# Reading a Nanobody Interface, Mutation by Mutation

The target is a bacterial bAvd-like domain-containing protein. Its site is mostly helical and mixes hydrophobic side chains with charged ones.

Target sequence: MEELPIINRAYEVYKSTADINNHLEKRWRYSLGISLENSVLSLLQELIMAKNAPKPIKASYLIKAQSHLEISVLKLRLFLELKIANETKIFQTQSKLAEIGRMLGGWIKSLNNA

Starting nanobody: QVQLVETGGGSVQAGDSLTLSCAASERISSFDLMGWYRQVPGKEREPVAALRIKYGSANYADSVEGRFTISRDNAKNTMYLRMSSLKPEDTAVYYCAALGKTLNPARLFYWGQGTQVTVSS

In silico complex, binder last:
Amino acid sequence: MEELPIINRAYEVYKSTADINNHLEKRWRYSLGISLENSVLSLLQELIMAKNAPKPIKASYLIKAQSHLEISVLKLRLFLELKIANETKIFQTQSKLAEIGRMLGGWIKSLNNA
Amino acid sequence: QVQLVETGGGSVQAGDSLTLSCAASERISSFDLMGWYRQVPGKEREPVAALRIKYGSANYADSVEGRFTISRDNAKNTMYLRMSSLKPEDTAVYYCAALGKTLNPARLFYWGQGTQVTVSS
């Protein structure tokens, strides 16, 4: 299915968080694990809202997406500090989030210039 | 601006050893993680090894476990990947990567430019 590159990337991150959560001990799966998944789902939701929104209000959704992105980065850092998830999977997921951040910044800039 | 520069790539025979270096333009202590990825043309980059900077603990992909060792020299701001018992399947471009401690996406993740490793049978 054809979709915006940034939305495709966010969906890949969402899949990565599901994989990470699937390998957490049960104590964490329904607390920190779901919390991470929900942050990435919120990021994805705001990006879809921005895609569909009229141009004058797209930026408000993109700013909300930025907040969910940063919270997702922070939660993965917490997983790293607590040593509850595989460092290589965290590393790979953070790389994808950084990519989304660059795309998000570019999108916000394009709205300010247009 | 953080720069990562890989060196030590080259052509070797199966069974040989090779050590890659990654020089960072900042102190290694400024990162949460550092590691190595590799890429074969037509495929996505895959993780090879990661080093938790605070604790010095390492993680490896199953395909290289027991053959590769990641390490660092804090005084030289350099991370290493010692590759032993190399196989033709290890042929790839190897990338150094680092994860910063910030929430700022522009300073969160860094890639090196890559170094080619070719293993002939």

Every structure here, and every gain, loss or neutral effect, is a computational estimate rather than a measurement. Each trial mutates the template, meaning the best nanobody so far. Numbering is sequential along each chain and follows no antibody scheme.

## Around the target's Leu80 and Phe91

Binder Leu33 rests against the target's Leu80, Glu87 and Phe91, while binder Gly100 grazes target Arg77. Are L33F and G100V together tolerated without loss of predicted affinity?

Result: No, predicted affinity drops. The variant cannot be placed reliably on the target, so contacts offer no explanation and neither mutation can be singled out.

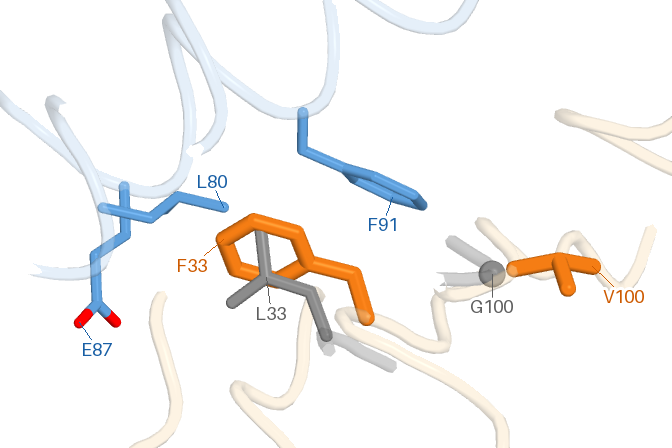
L33F and G100V with target Leu80, Glu87 and Phe91, showing old side chains in gray, new ones in orange and target residues in blue. Throughout, dashed lines are the polar contacts of just the one model drawn; some don't hold up in repeat predictions, and the text doesn't count them.

Binder Arg52, in CDR2, touches target Leu80 and forms a salt bridge with Glu81. True or false: R52N strengthens predicted binding.

Result: True, predicted binding improves greatly, and this becomes the template. Asn52 lies against target Glu87 and hydrogen-bonds to it. Binder Tyr55 gains a hydrogen bond to the target's Glu81 backbone, and binder Pro47 meets target Gln92. The short amide may let the surfaces settle closer together.

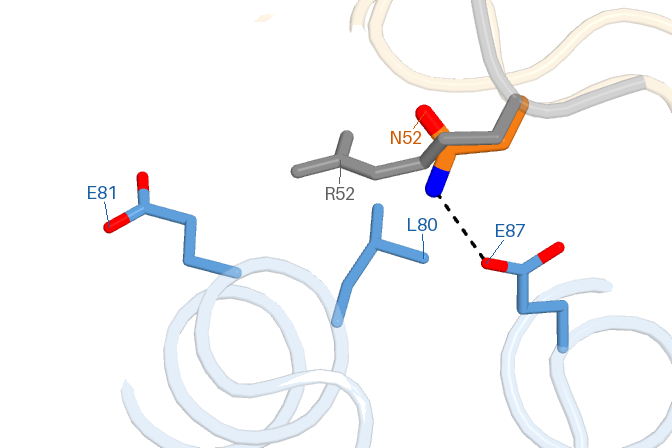
R52N with target Leu80, Glu81 and Glu87.

Binder Phe109, in CDR3, leans on target Phe91 and Ser95. Would the F109L variant be expected to bind less well than the template?

Result: Yes, less well. Leucine keeps the same partners and binder Leu33 gains target Glu87, but binder Ala50 loses target Phe91. Phenylalanine's particular shape probably fits better.

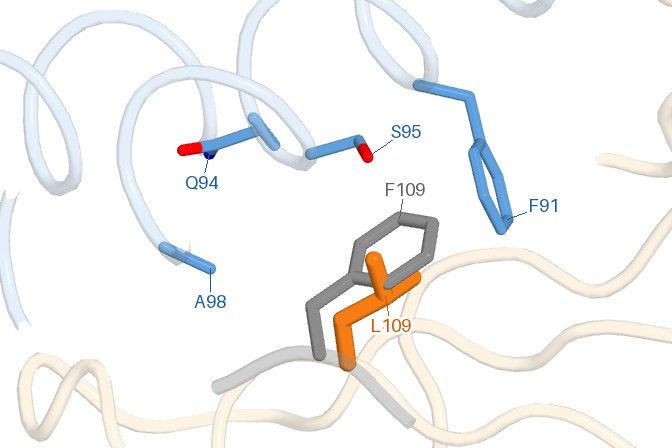
F109L with target Phe91, Gln94, Ser95 and Ala98.

## Facing the target's Arg77

Binder Asp32, in CDR1, forms a salt bridge with target Arg77 and touches Leu80. Before D32E goes on the order sheet, is it predicted to hurt binding?

Result: Yes, modelled binding suffers badly. Glu32 still touches Arg77 but loses the salt bridge and Leu80, and new contacts elsewhere do not compensate. The longer side chain seems to misplace its charge.

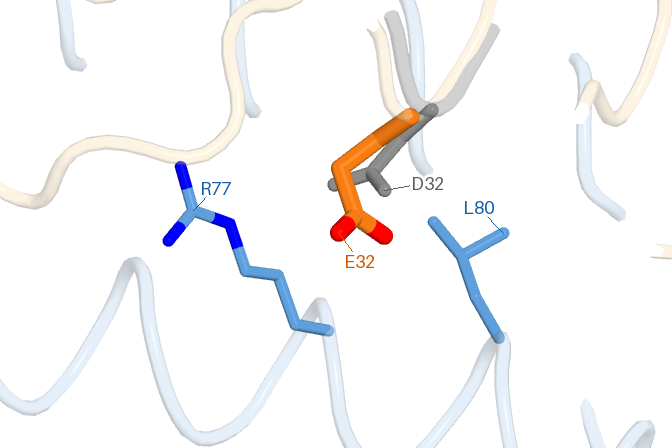
D32E with target Arg77 and Leu80.

Is D32K, which reverses the charge of that same aspartate, tolerated without loss of computed affinity?

Result: No, computed affinity falls sharply. Lys32 touches target Leu80 and forms a salt bridge with Glu81, but it also sits against positive Arg77, which probably repels it. Binder Tyr55 loses its backbone hydrogen bond as well.

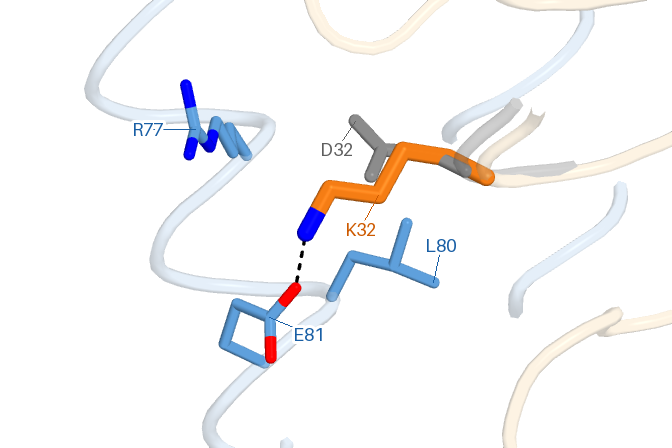
D32K with target Arg77, Leu80 and Glu81.

Binder Thr102, in CDR3, only brushes target Val73 and Arg77. True or false: T102M strengthens modelled binding.

Result: False; modelled binding is essentially unchanged, and the template keeps threonine. Met102 hydrogen-bonds to Arg77 through its backbone, so its side chain apparently adds little.

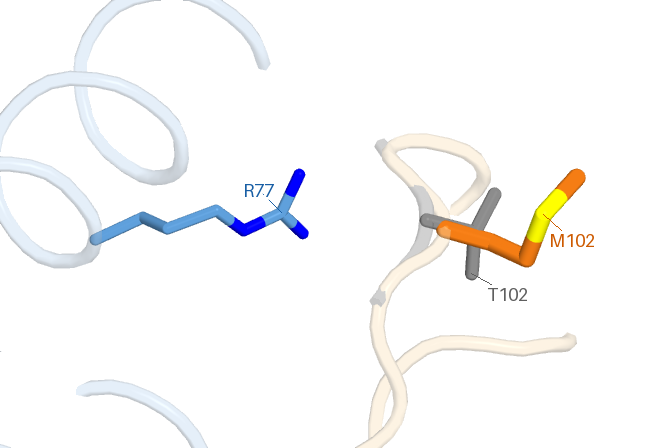
T102M with target Arg77.

## The edges of the site

Binder Tyr55, in CDR2, lies against the target's loop residue Lys83 and hydrogen-bonds to its Glu81 backbone. Would Y55N be predicted to bind less well than the template?

Result: Yes, less well. Asn55 scarcely reaches target Lys83 and Glu87, suggesting that it is too short to replace the ring. A new salt bridge between binder Glu44 and target Arg9 does not make up the loss.

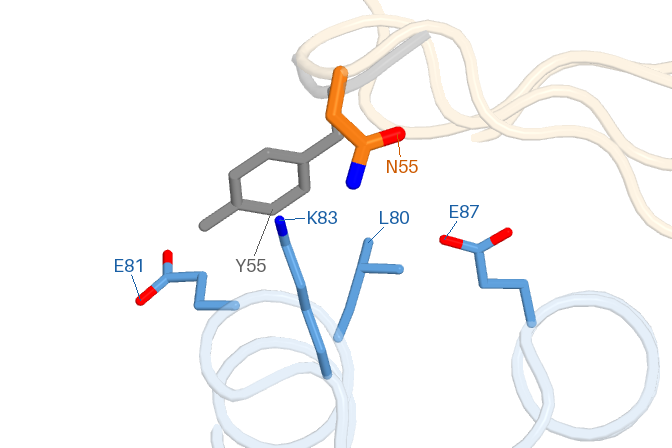
Y55N with target Leu80, Glu81, Lys83 and Glu87.

Binder Pro105, in CDR3, sits over target Gly101. Before ordering P105I, should we expect it to hurt binding?

Result: No, the prediction is essentially neutral, and proline stays. Ile105 reaches target Leu69 and Glu70 as well as Gly101, while binder Leu103 loses target Val73. These changes may cancel out.

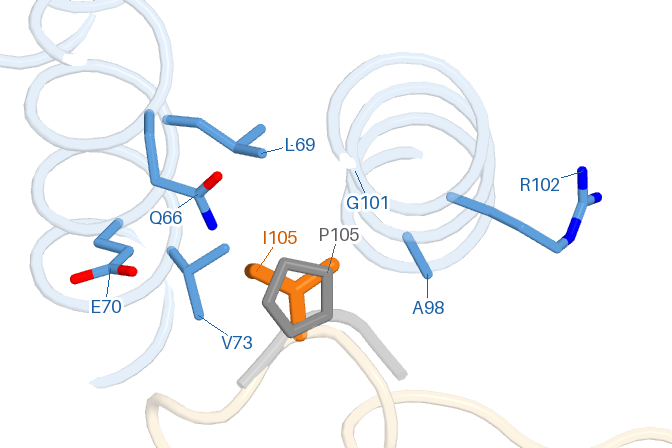
P105I with target Gln66, Leu69, Glu70, Val73, Ala98, Gly101 and Arg102.

## Across the target's helical face

Binder Asp32 contacts target Arg77 and Leu80, while binder Leu108, in CDR3, nestles against target Val73 and Ala98. Are D32K and L108V together tolerated without loss of predicted affinity?

Result: No, the predicted loss is large, and no dependable bound structure emerges. D32K alone already carries a large penalty, so the effect of L108V remains unknown.

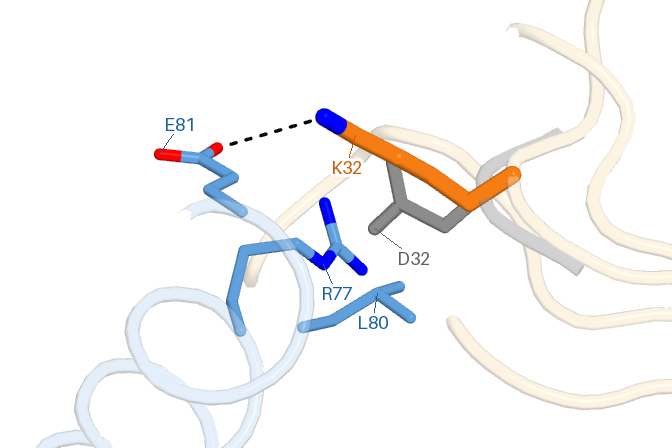
D32K with target Arg77, Leu80 and Glu81.

Return to binder Phe109, beside target Phe91 and Ser95. True or false: F109Y strengthens computed binding.

Result: False; computed binding weakens. Tyr109 keeps those partners, adds target Gln94 and hydrogen-bonds to the Phe91 backbone. These contacts do not explain the loss, though stripping water from the hydroxyl may cost more than the bond repays.

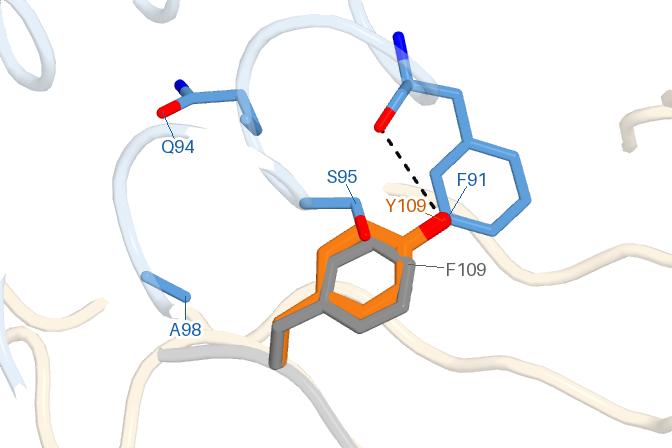
F109Y with target Phe91, Gln94, Ser95 and Ala98.

L108F enlarges the binder side chain that meets target Val73 and Ala98. Would this variant be expected to bind less well than the template?

Result: Yes, less well. Phe108 adds target Gln94 and Leu97, but contacts shift elsewhere: binder Pro105, for example, trades target Gly101 for Glu70. The bulky ring may displace the surrounding loop.

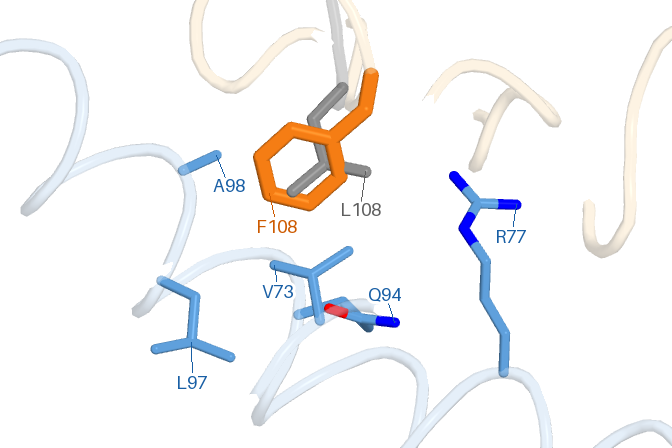
L108F with target Val73, Arg77, Gln94, Leu97 and Ala98.

Binder Leu33 touches target Leu80 and Phe91, and binder Leu108 touches target Val73 and Ala98. Before L33P and L108I go on the order sheet together, are they predicted to hurt binding?

Result: Yes, predicted binding suffers severely. There is no trustworthy complex to inspect. Proline might distort CDR1, or isoleucine's branching might fit poorly, but the trial cannot separate these possibilities.

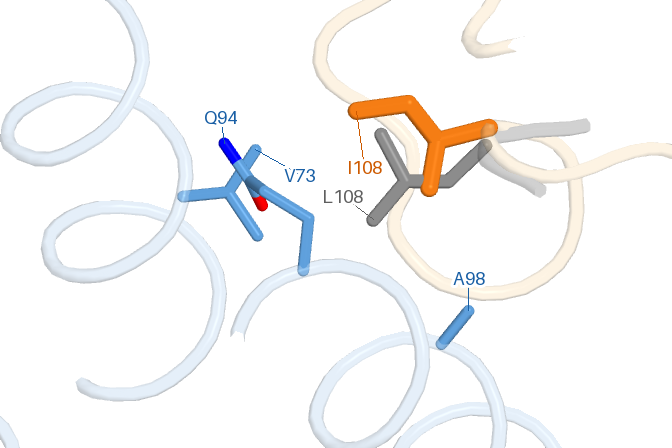
L108I with target Val73, Gln94 and Ala98.

At the base of the binder's CDR3, Ala97 presses against target Phe91, which the binder's own Ala98 only skims. Are A97Y and A98Y together tolerated without loss of modelled affinity?

Result: No, modelled affinity falls steeply, and the binder's placement becomes uncertain. Crowding by either large ring is a plausible cause.

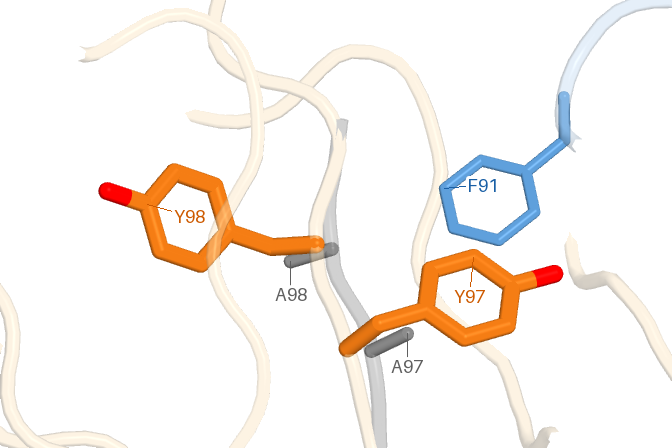
A97Y and A98Y with target Phe91.

Binder Leu103, in CDR3, covers target Glu70, Val73 and Leu74. True or false: L103H strengthens predicted binding.

Result: True, predicted binding improves, and L103H joins R52N in the template. His103 keeps Glu70 and Leu74 but releases Val73. Binder Pro105 and Leu108 gain target Glu70 and Gln94 respectively, and binder Asn59 hydrogen-bonds to target Glu87. A polar ring may suit the acidic Glu70 better than leucine does.

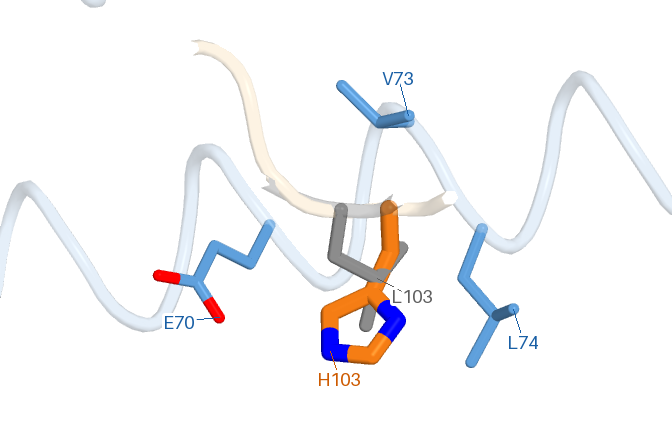
L103H with target Glu70, Val73 and Leu74.

## The CDR1 and CDR2 surface

Binder Asp32 pairs with target Arg77 and touches Leu80, while binder Ala50, in CDR2, meets target Phe91. Would a variant with D32L and A50L be predicted to bind less well than the template?

Result: No, it is predicted to bind better, and both mutations enter the template. Leu32 lies along Arg77 and Leu80 without a salt bridge, and Leu50 spans target Glu87, Thr88 and Phe91. The backbone of binder Lys101 gains a hydrogen bond to Arg77, while binder Tyr55 loses its bond to target Glu81. Added hydrophobic packing may outweigh the lost polar contacts, though neither mutation can take the credit alone.

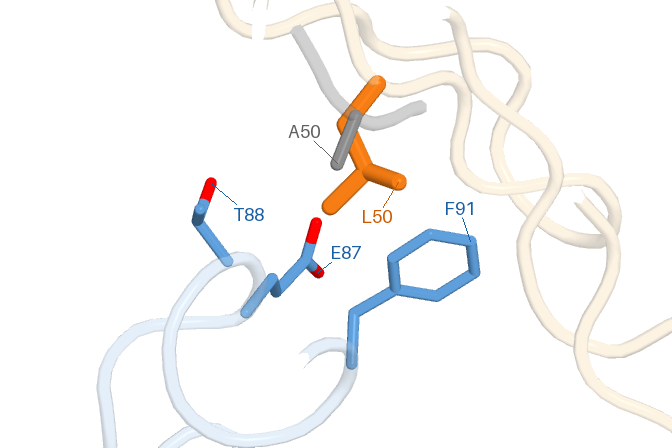
A50L with target Glu87, Thr88 and Phe91.

Binder Asn52 both rests against target Glu87 and hydrogen-bonds to it. Before ordering N52T, should we expect it to hurt binding?

Result: Yes, predicted binding suffers, so asparagine stays. Thr52 keeps the hydrogen bond but loses the packing, which suggests that the bond alone is not enough.

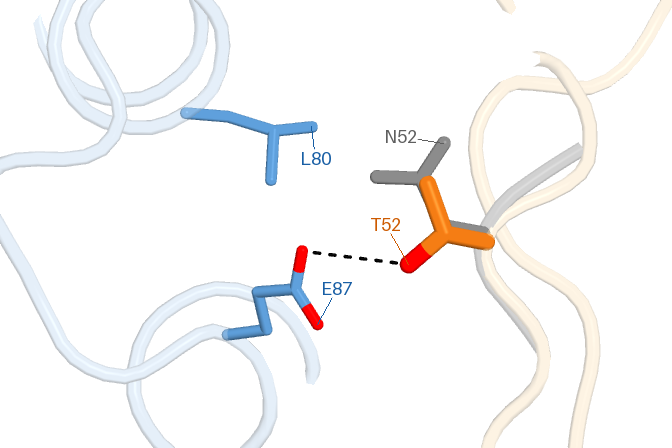
N52T with target Leu80 and Glu87.

## The whole interface

The best design carries D32L, A50L, R52N and L103H, and is predicted to bind far better than the starting nanobody, with a confidently modelled interface.

Final sequence: QVQLVETGGGSVQAGDSLTLSCAASERISSFLLMGWYRQVPGKEREPVALLNIKYGSANYADSVEGRFTISRDNAKNTMYLRMSSLKPEDTAVYYCAALGKTHNPARLFYWGQGTQVTVSS

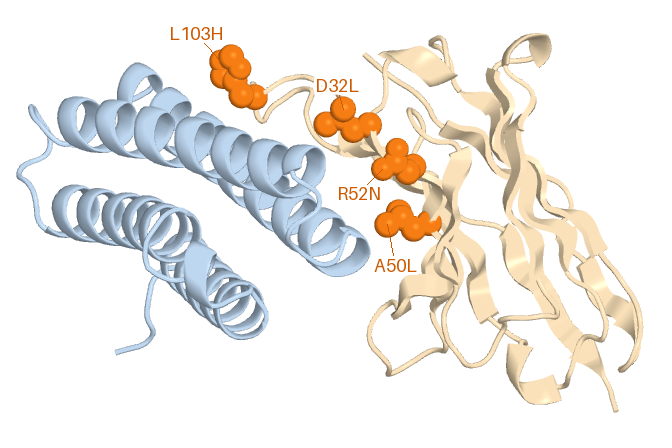
The final complex, with the target in pale blue, the binder in pale orange and the side chains that differ from the start as orange spheres.

The predictions favor hydrophobic cover for target Phe91, supplied by binder Leu33, Tyr37, Leu50, Ala97, Leu99 and Phe109, with binder Leu108 against target Val73 and Ala98. Around this core, they favor asparagine at binder position 52 facing target Glu87, tyrosine at 55 reaching target Lys83, and histidine at 103 beside target Glu70. Position 32 can do without its salt bridge, at least as leucine alongside Leu50, while positions 102 and 105 tolerate the mutations tried without gaining from them.

They disfavor lysine or glutamate at binder position 32, threonine at 52, asparagine at 55, phenylalanine at 108, and leucine or tyrosine at 109. The paired mutations involving position 33, and tyrosines at 97 and 98 together, also fare poorly. Overall, the predictions favor side chains that fit their surroundings over those that simply add contacts.